The target was the immunity protein Imm1 from Saccharothrix, or possibly one domain of it.

Target sequence: MTATEHPSLWGEQTGQVTVDVTAYATPEDLTRLLLAANPATGAGVGRAWLLRAGVEDDLPTLAVGMRGEVGALEWIDHAGGGRFVPVDGLNPDWAEYFLWGGIDQGMPPRAELPVQRVLEAVSEFVRTGRRPTSVDWVPETA

Starting minibinder sequence: MKDYKFEDLTKEEKDAARKVVRKNGYQSFIVTYLFRYMKNDGKPEENPDVKVSDEKMKELAKQVYEALKKLQ

Modelled complex:
């Protein structure tokens, strides 16, 4: 049996803020955990994870939030490419998301999408390790 | 800067702090470690994912402080 740890529990146990998605045998192993950790509808504050396809410092990060019927996505290219949000994101202002332990992961305007689209993008990222093509990305502006 | 706690900030103040950190090339979560750095008298909490020098933490703290003052 391949027991996959809940992302928030793993971070609390190790003190890390990132999750290496290569530890999951299938995309569904991870997306089930995200759904299980998804706050109740109407909570107002979301849970977040910083996903990478490996452990190297310069690998891109897919920042993922779950907040009931919506979630959030941000693509972060640490090798000088910048930060990207969905072109069709829903939120006009910053949205409140937290990692484990009260660690802030505030998500910028346009980061939020219907939760099923967030899960689709995560599934693609787990499978490919690359920026999800199910999202039309634009640069995040200040 | 010993009087500011991130959890006590308004949404507008939190967003301003996040923007400062992000404009300097860091992710939002660094704002939490920045405030812990300031609370701990410049002795940052160790975390392998927090790759910010002491010198840069001091710069960020100054910029956040100035941004928060403008909102007062």
């Amino acid at each position: 049996m391949t027991a996959t740890e809940h992302p928030s529990l793993w971070g609390e146990q190790t003190g890390q803020v990132t999750v290496d998605v290569t530890a999951y045998a299938t995309p569904e192993d991870l997306t089930r955990l995200l759904l299980a950790a998804n706050p109740a509808t109407g909570a107002g504050v979301g849970r977040a994870w910083l996903l990478r396809a490996g452990v190297e410092d310069d690998l891109p990060t897919l920042a993922v939030g779950m907040r009931g019927e919506v979630g959030a996505l941000e693509w972060i290219d640490h090798a000088g490419g910048g930060r990207f949000v969905p072109v069709d994101g829903l939120n006009p202002d910053w949205a409140e998301y937290f990692l484990w332990g009260g660690i802030d992961q505030g998500m910028p305007p346009r980061a939020e999408l219907p939760v099923q689209r967030v899960l689709e993008a995560v599934s693609e990222f787990v499978r490919t390790g690359r920026r999800p093509t199910s999202v039309d990305w634009v640069p995040e502006t200040a | 800067m010993k009087d500011y706690k991130f959890e006590d900030l308004t949404k507008e103040e939190k967003d301003a702090a996040r923007k400062v950190v992000r404009k300097n090339g860091y992710q939002s979560f660094i704002v939490t470690y920045l405030f812990r750095y300031m609370k701990n008298d410049g002795k940052p909490e160790e975390n392998p994912d927090v790759k910010v020098s002491d010198e840069k933490m001091k710069e960020l703290a100054k910029q956040v402080y100035e941004a928060l003052k403008k909102l007062q």

All structures and binding outcomes described here were predicted by computation, and none was measured.

The first variant carried R18Y, in helix 1 of the binder. R18 had lain against the target's W94 and G106 and formed salt bridges with its E96 and D104. Applied to the parent sequence, at this point the starting design, R18Y was predicted to strongly disfavor binding. The variant could not be placed on the target with confidence, so no contacts could be assigned to the tyrosine. Arginine can rest its long chain on a tryptophan while its charged tip pairs with nearby carboxylates, and a neutral, rigid ring probably could not do both jobs.

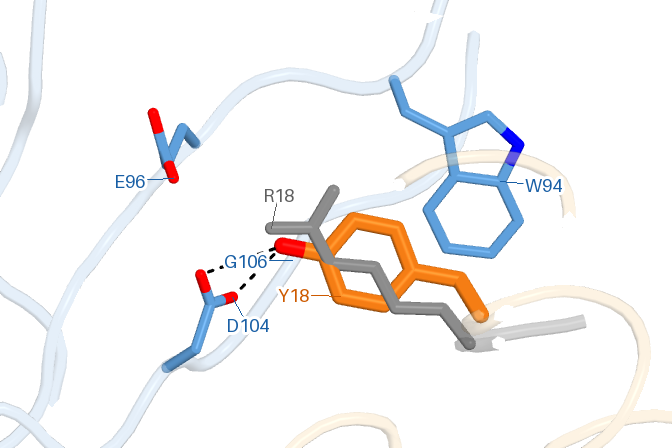
R18Y beside target W94, E96, D104 and G106, with the old side chain in gray, the new one in orange and target residues in blue. Each close-up shows one of several predicted models, with close polar atoms joined by dashes; only those that persist from model to model count as bonds in the text.

V31R changed a residue in the binder's helix 2, where the valine had rested against the target's D104. In the parent sequence, this mutation appeared highly unfavorable to predicted binding. No reliable bound arrangement emerged. An arginine beside an aspartate might have offered a salt bridge, but D104 was already paired with the binder's R18. A long, positively charged side chain may have crowded that pair.

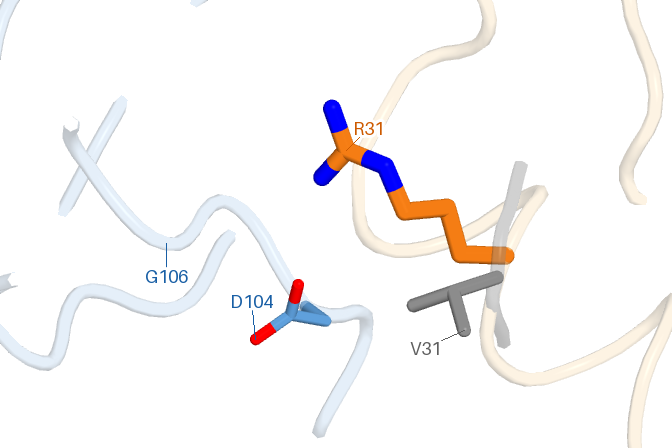
V31R, laid onto the parent's pose, with target D104 and G106.

S28A removed a hydroxyl near the start of helix 2. The binder's serine had touched the target's Q105 and G106 and made a hydrogen bond to the G106 backbone. According to the prediction, S28A compromised binding. The alanine still met Q105, but both the packing and the hydrogen bond with G106 were gone. A lone methyl group may have been too small or too nonpolar for a position against this target loop, although the variant did not show which property mattered.

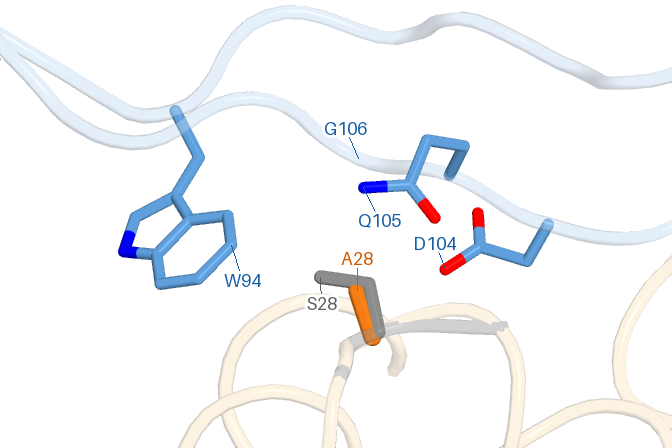
S28A with target W94, D104, Q105 and G106.

Q27K altered the binder loop leading into helix 2, where the glutamine had sat against the target's I76 and H78. Under Q27K, predicted binding was much worse. The lysine left I76, touched T61 and H78, and formed a hydrogen bond with H78. Elsewhere, the binder's F29 gained contact with the target's I103, while binder K19 came off target W94 and binder R22 lost its backbone hydrogen bond to target R83. The lysine may have shifted the binder enough to loosen helix 1, at a cost that its own hydrogen bond did not repay.

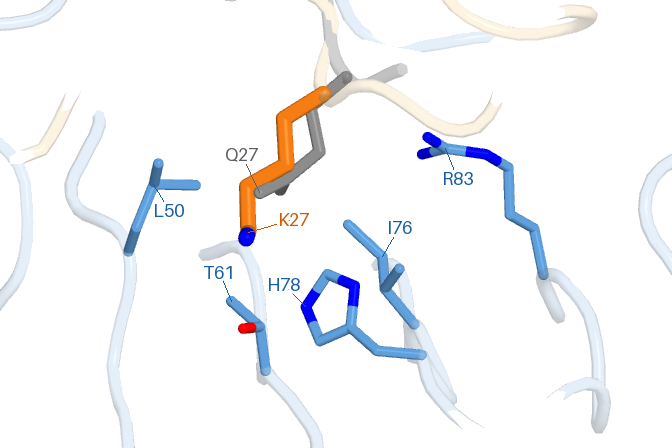
Q27K with target L50, T61, I76, H78 and R83.

F6K replaced a phenylalanine in the binder's N-terminal loop that had leaned on the target's D104. The mutation probably left the binder holding the target just as tightly, as modelled. The lysine found no lasting partner, despite the nearby negative charge, and the binder's V31 also lost touch with D104. These nonpolar contacts with an aspartate apparently contributed little. F6K was not carried forward.

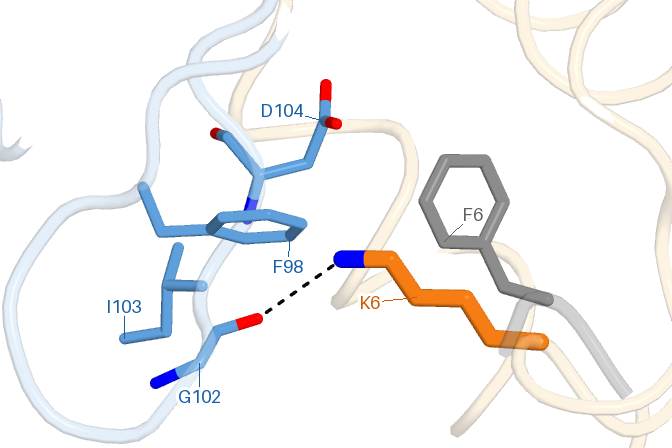
F6K with target F98, G102, I103 and D104.

D49Y fell in the binder's long loop after helix 2. The aspartate had lain along the target's Q16 and V17 and was hydrogen-bonded to the V17 backbone. Introduced into the parent sequence, D49Y heavily disfavored binding in the prediction. The position of this variant on the target remained uncertain. Exposed backbone is well served by a compact hydrogen-bond acceptor such as a carboxylate, and a bulky aromatic ring presumably could not fill that role.

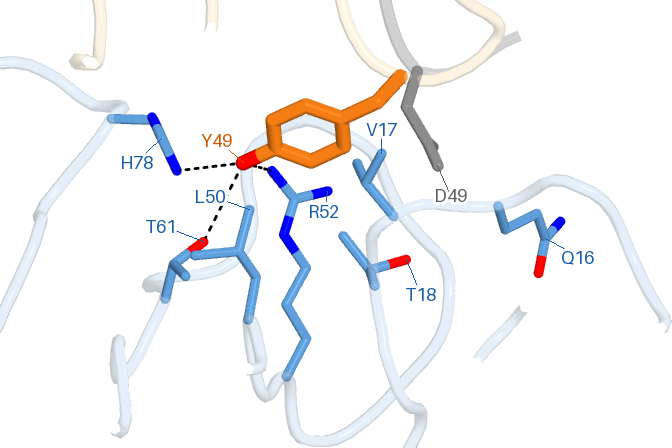
D49Y with target Q16, V17, T18, L50, R52, T61 and H78.

D49E lengthened the same binder side chain, which had touched target Q16 and V17 and bonded to the V17 backbone, by one methylene. Placed in the parent sequence, it seemed favorable to predicted binding. The glutamate preserved the aspartate's contacts and extended to the target's T18, packing against it and forming hydrogen bonds to both its backbone and its side chain. The binder's Q27 also gained a hydrogen bond to target H78. The extra reach probably let the same acidic group engage more of this target loop. The D49E variant became the parent sequence.

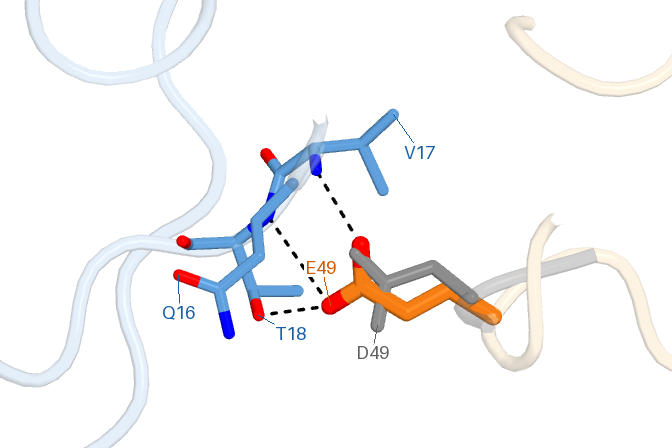
D49E with target Q16, V17 and T18.

R18M put methionine in place of the binder arginine that bridged the target's E96 and D104 and lay against W94 and G106. The calculation suggested that R18M severely compromised binding. As with tyrosine, no dependable complex was obtained. Methionine is long and flexible enough to imitate the aliphatic part of arginine, so the result suggested that packing alone was insufficient and that the charged tip was needed.

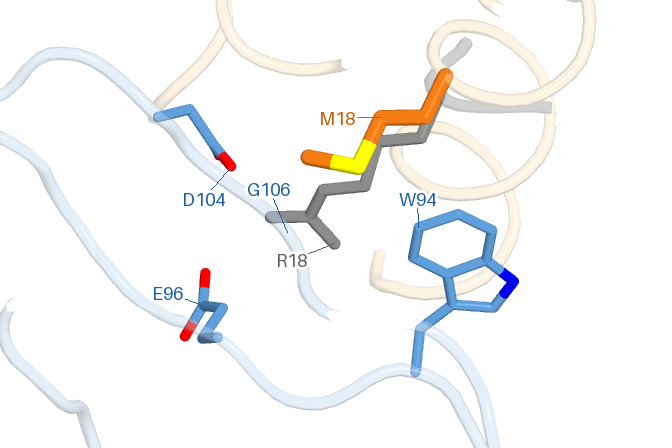
R18M with target W94, E96, D104 and G106.

V31K substituted lysine for the binder valine next to the target's D104. With V31K, binding was expected to be far worse. This variant also lacked a well-defined placement on the target. Since the valine's contact with D104 had vanished in the F6K variant without a predicted penalty, its loss was an unlikely explanation. More plausibly, lysine and arginine were both too long or too charged for this spot, or they disturbed the binder's own packing.

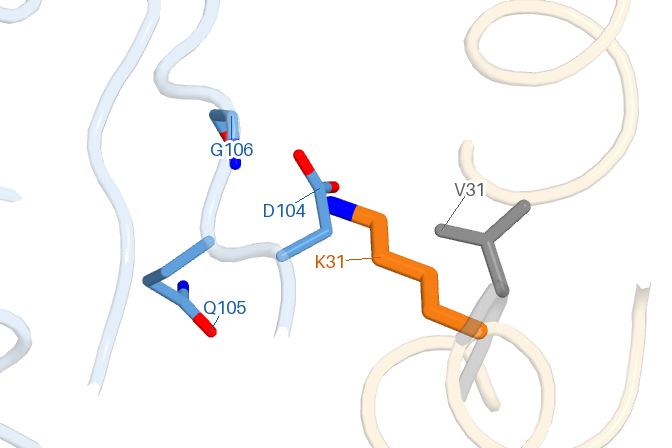
V31K, laid onto the parent's pose, with target D104, Q105 and G106.

S28T added a methyl group to the binder serine that touched the target's Q105 and G106 and bonded to the G106 backbone. The binder was predicted to hold the target more tightly as a result. Like the alanine before it, the threonine contacted only Q105, so losing the G106 hydrogen bond could not by itself explain the alanine result. Binder Y26 gained a backbone hydrogen bond to target R83, and binder F29 came against target I103. Along helix 1, the salt bridges from binder K11 to target D93 and from binder K14 to target E96 disappeared, as did the close approach of like charges between binder D15 and target D93.

The branched side chain may have seated helix 2 slightly differently, with the benefit arising at neighboring positions. S28T was kept, and the parent sequence now carried it together with D49E.

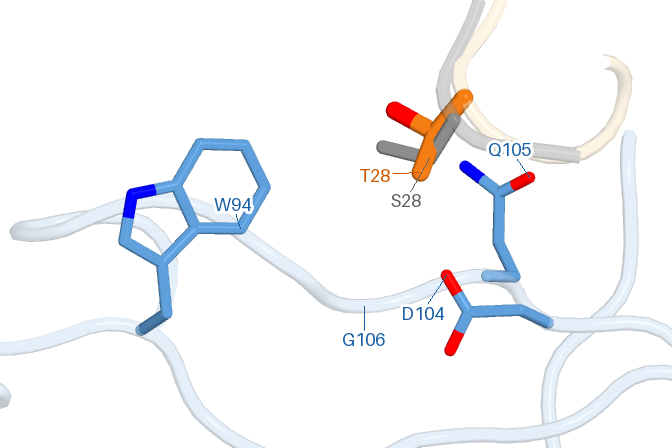
S28T with target W94, D104, Q105 and G106.

R18Y was then made in this updated parent, where the binder's arginine still touched target W94 and G106 and paired with E96 and D104. In that background, the mutation was computed to strongly disfavor binding. Once again, the tyrosine variant had no trustworthy bound structure. The gains at binder positions 28 and 49 evidently could not make up for removing the arginine from its acidic surroundings.

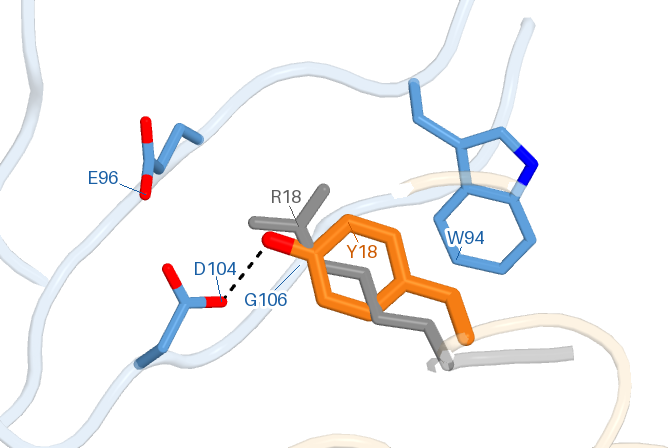
R18Y in the updated parent, with target W94, E96, D104 and G106.

D41G removed a side chain from the binder loop following helix 2, at a position with no persistent target contact. In the parent sequence, it seemed inconsequential for predicted binding. The glycine made no stable contact either. Away from the interface, the loop apparently tolerated both the lost charge and the added flexibility. The parent sequence kept D41.

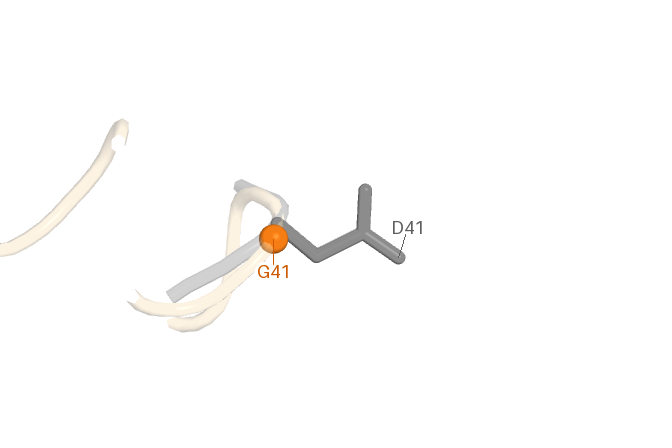
D41G, with no target residue close enough to be drawn.

R22H changed a residue toward the end of the binder's helix 1. The arginine had formed salt bridges with the target's E74 and E140, packed against R83 and W94, and made a backbone hydrogen bond to R83, whose positive charge lay close to its own. In the prediction, R22H appeared neutral. The histidine made hydrogen bonds to E74 and E140, kept the packing and the backbone bond, and also lay against E140. Binder K11 gained contact with target E96, and binder K14 recovered its salt bridge to that residue. Hydrogen bonds seemed able to stand in for the salt bridges here, perhaps helped by less repulsion from R83. The mutation was not retained.

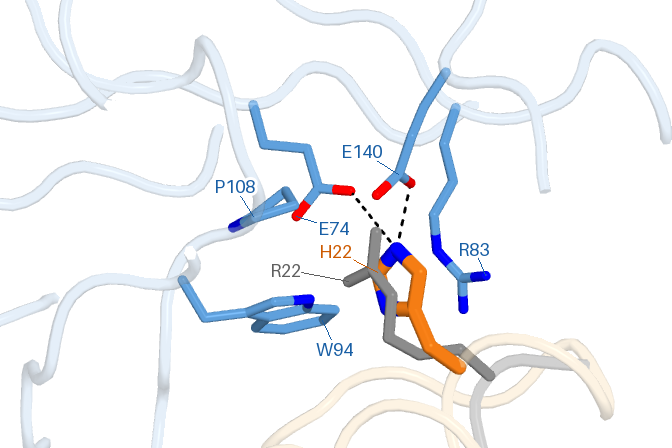
R22H with target E74, R83, W94, P108 and E140.

E49R reversed the charge of the binder glutamate that lay along the target's Q16 and V17 and was hydrogen-bonded to V17 and T18. Under this mutation, modelled binding was much worse. The arginine touched Q16 and bonded to the G15 backbone, but made none of the bonds to V17 or T18. The binder's N47 lost its own hydrogen bond to G15, possibly displaced by the arginine. Taken with the aspartate, glutamate and tyrosine results, this suggested that the target loop called for a carboxylate to accept hydrogen bonds, which arginine, a donor, could not supply.

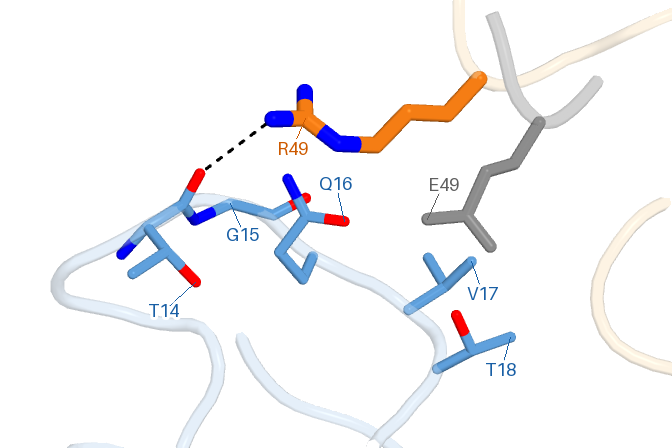
E49R with target T14, G15, Q16, V17 and T18.

R22L placed leucine at the binder position where arginine paired with the target's E74 and E140, packed on R83 and W94, and bonded to R83 through the backbone. The prediction was that it left the binder holding the target far less tightly. The leucine kept the packing against R83 and W94 but lost all the polar interactions. Binder R18 also drew away from target G106, and the Y26 bond to target R83 and the F29 contact with target I103 were lost, although binder E49 gained packing on target T18. Given that histidine had been tolerated, the likely problem was leaving the target's glutamates without a polar partner.

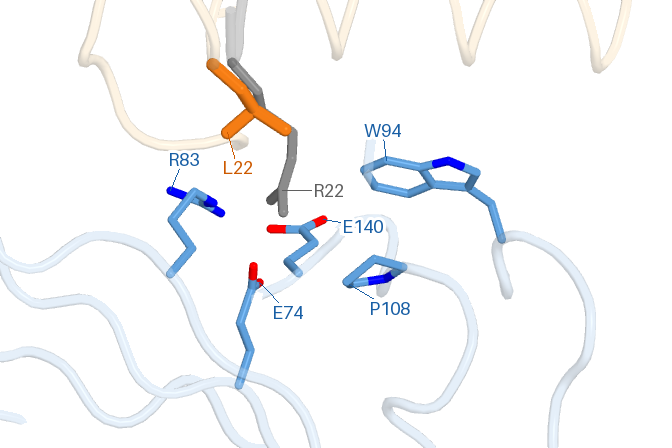
R22L with target E74, R83, W94, P108 and E140.

D54Q neutralized an aspartate in the binder's helix 3 that had no regular contact with the target. Applied to the parent sequence, it was predicted to be binding-neutral. The glutamine likewise stayed clear of the target, so the charge at this position probably had little bearing on the interface. D54Q was not carried forward.

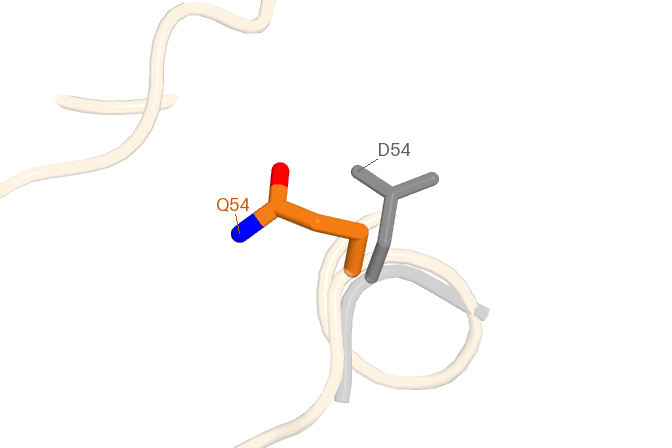
D54Q, with no target residue near enough to be shown.

Y26E changed the binder loop between helices 1 and 2, where the tyrosine's only interaction with the target was a backbone hydrogen bond to R83. This mutation appeared to make little difference to computed binding. The glutamate kept that bond and formed no salt bridge with R83. Because the interaction ran through the main chain, quite different side chains could probably support it. The parent sequence kept Y26.

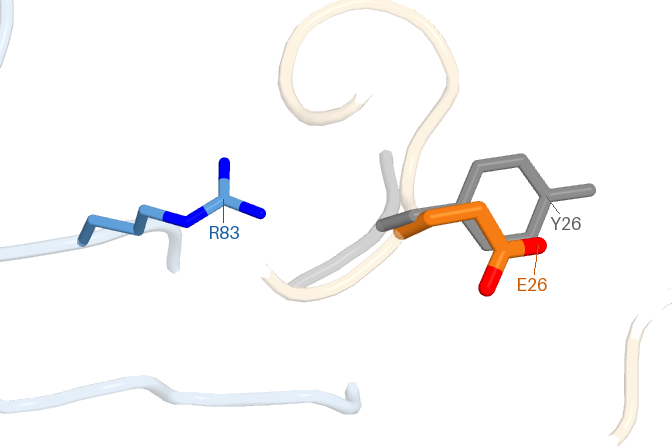
Y26E with target R83.

T32G removed a side chain from the binder's helix 2, where the threonine had packed against the target's I103 and made a hydrogen bond to the D104 backbone. The model indicated that T32G greatly compromised binding. The glycine only grazed I103 and D104. Binder F29 lost contact with I103 and binder V31 with D104, while binder R36 moved against I103 and binder K14 formed a salt bridge with target E96. Threonine offered a methyl group for the isoleucine and a hydroxyl for the backbone, and losing both probably loosened the helix against this loop. Glycine may also have destabilized the helix itself.

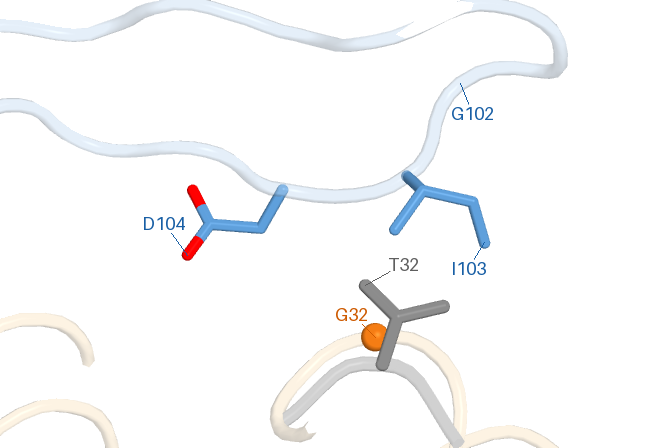
T32G with target G102, I103 and D104.

The best design overall was the starting sequence with D49E and S28T. It was predicted to bind far better than the starting design, and its interface was modelled with confidence.

Final sequence: MKDYKFEDLTKEEKDAARKVVRKNGYQTFIVTYLFRYMKNDGKPEENPEVKVSDEKMKELAKQVYEALKKLQ

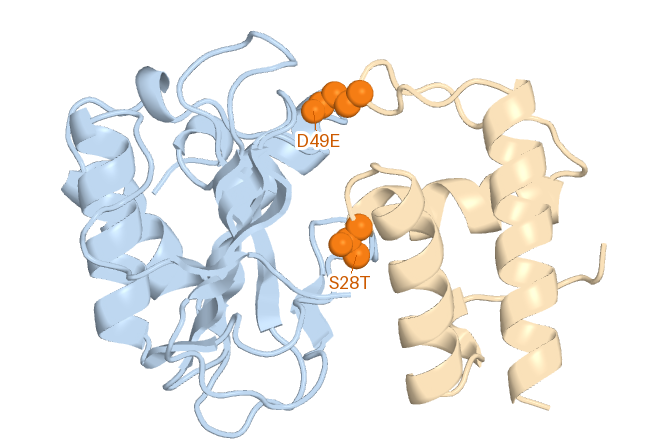
The whole final complex, with the target in pale blue, the binder in pale orange and the side chains of T28 and E49 as orange spheres.

The predictions favored a binder whose helix 1 brought polar side chains to the acidic residues around the target's W94. Binder position 18 needed arginine, among the residues tried, to pair with target E96 and D104. Position 22 needed a hydrogen-bonding partner for target E74 and E140, and either arginine or histidine served. In helix 2, threonine was preferred at position 28, against target Q105, and at position 32, against target I103 and the D104 backbone, with the small valine retained at 31. Binder F29 lay among the target's hydrophobic V17, L50, L99 and I103, though it was never mutated. At binder position 49, glutamate was the best partner for the target loop from Q16 to T18.

The predictions argued against tyrosine or methionine at binder position 18, leucine at 22, lysine at 27, alanine at 28, long basic side chains at 31, glycine at 32, and tyrosine or arginine at 49. Positions 6, 26, 41 and 54 each tolerated the one substitution tried. Adding positive charge near a target carboxylate brought no predicted gain. The predicted gains came from conservative changes that added a single carbon to a polar side chain already touching the target.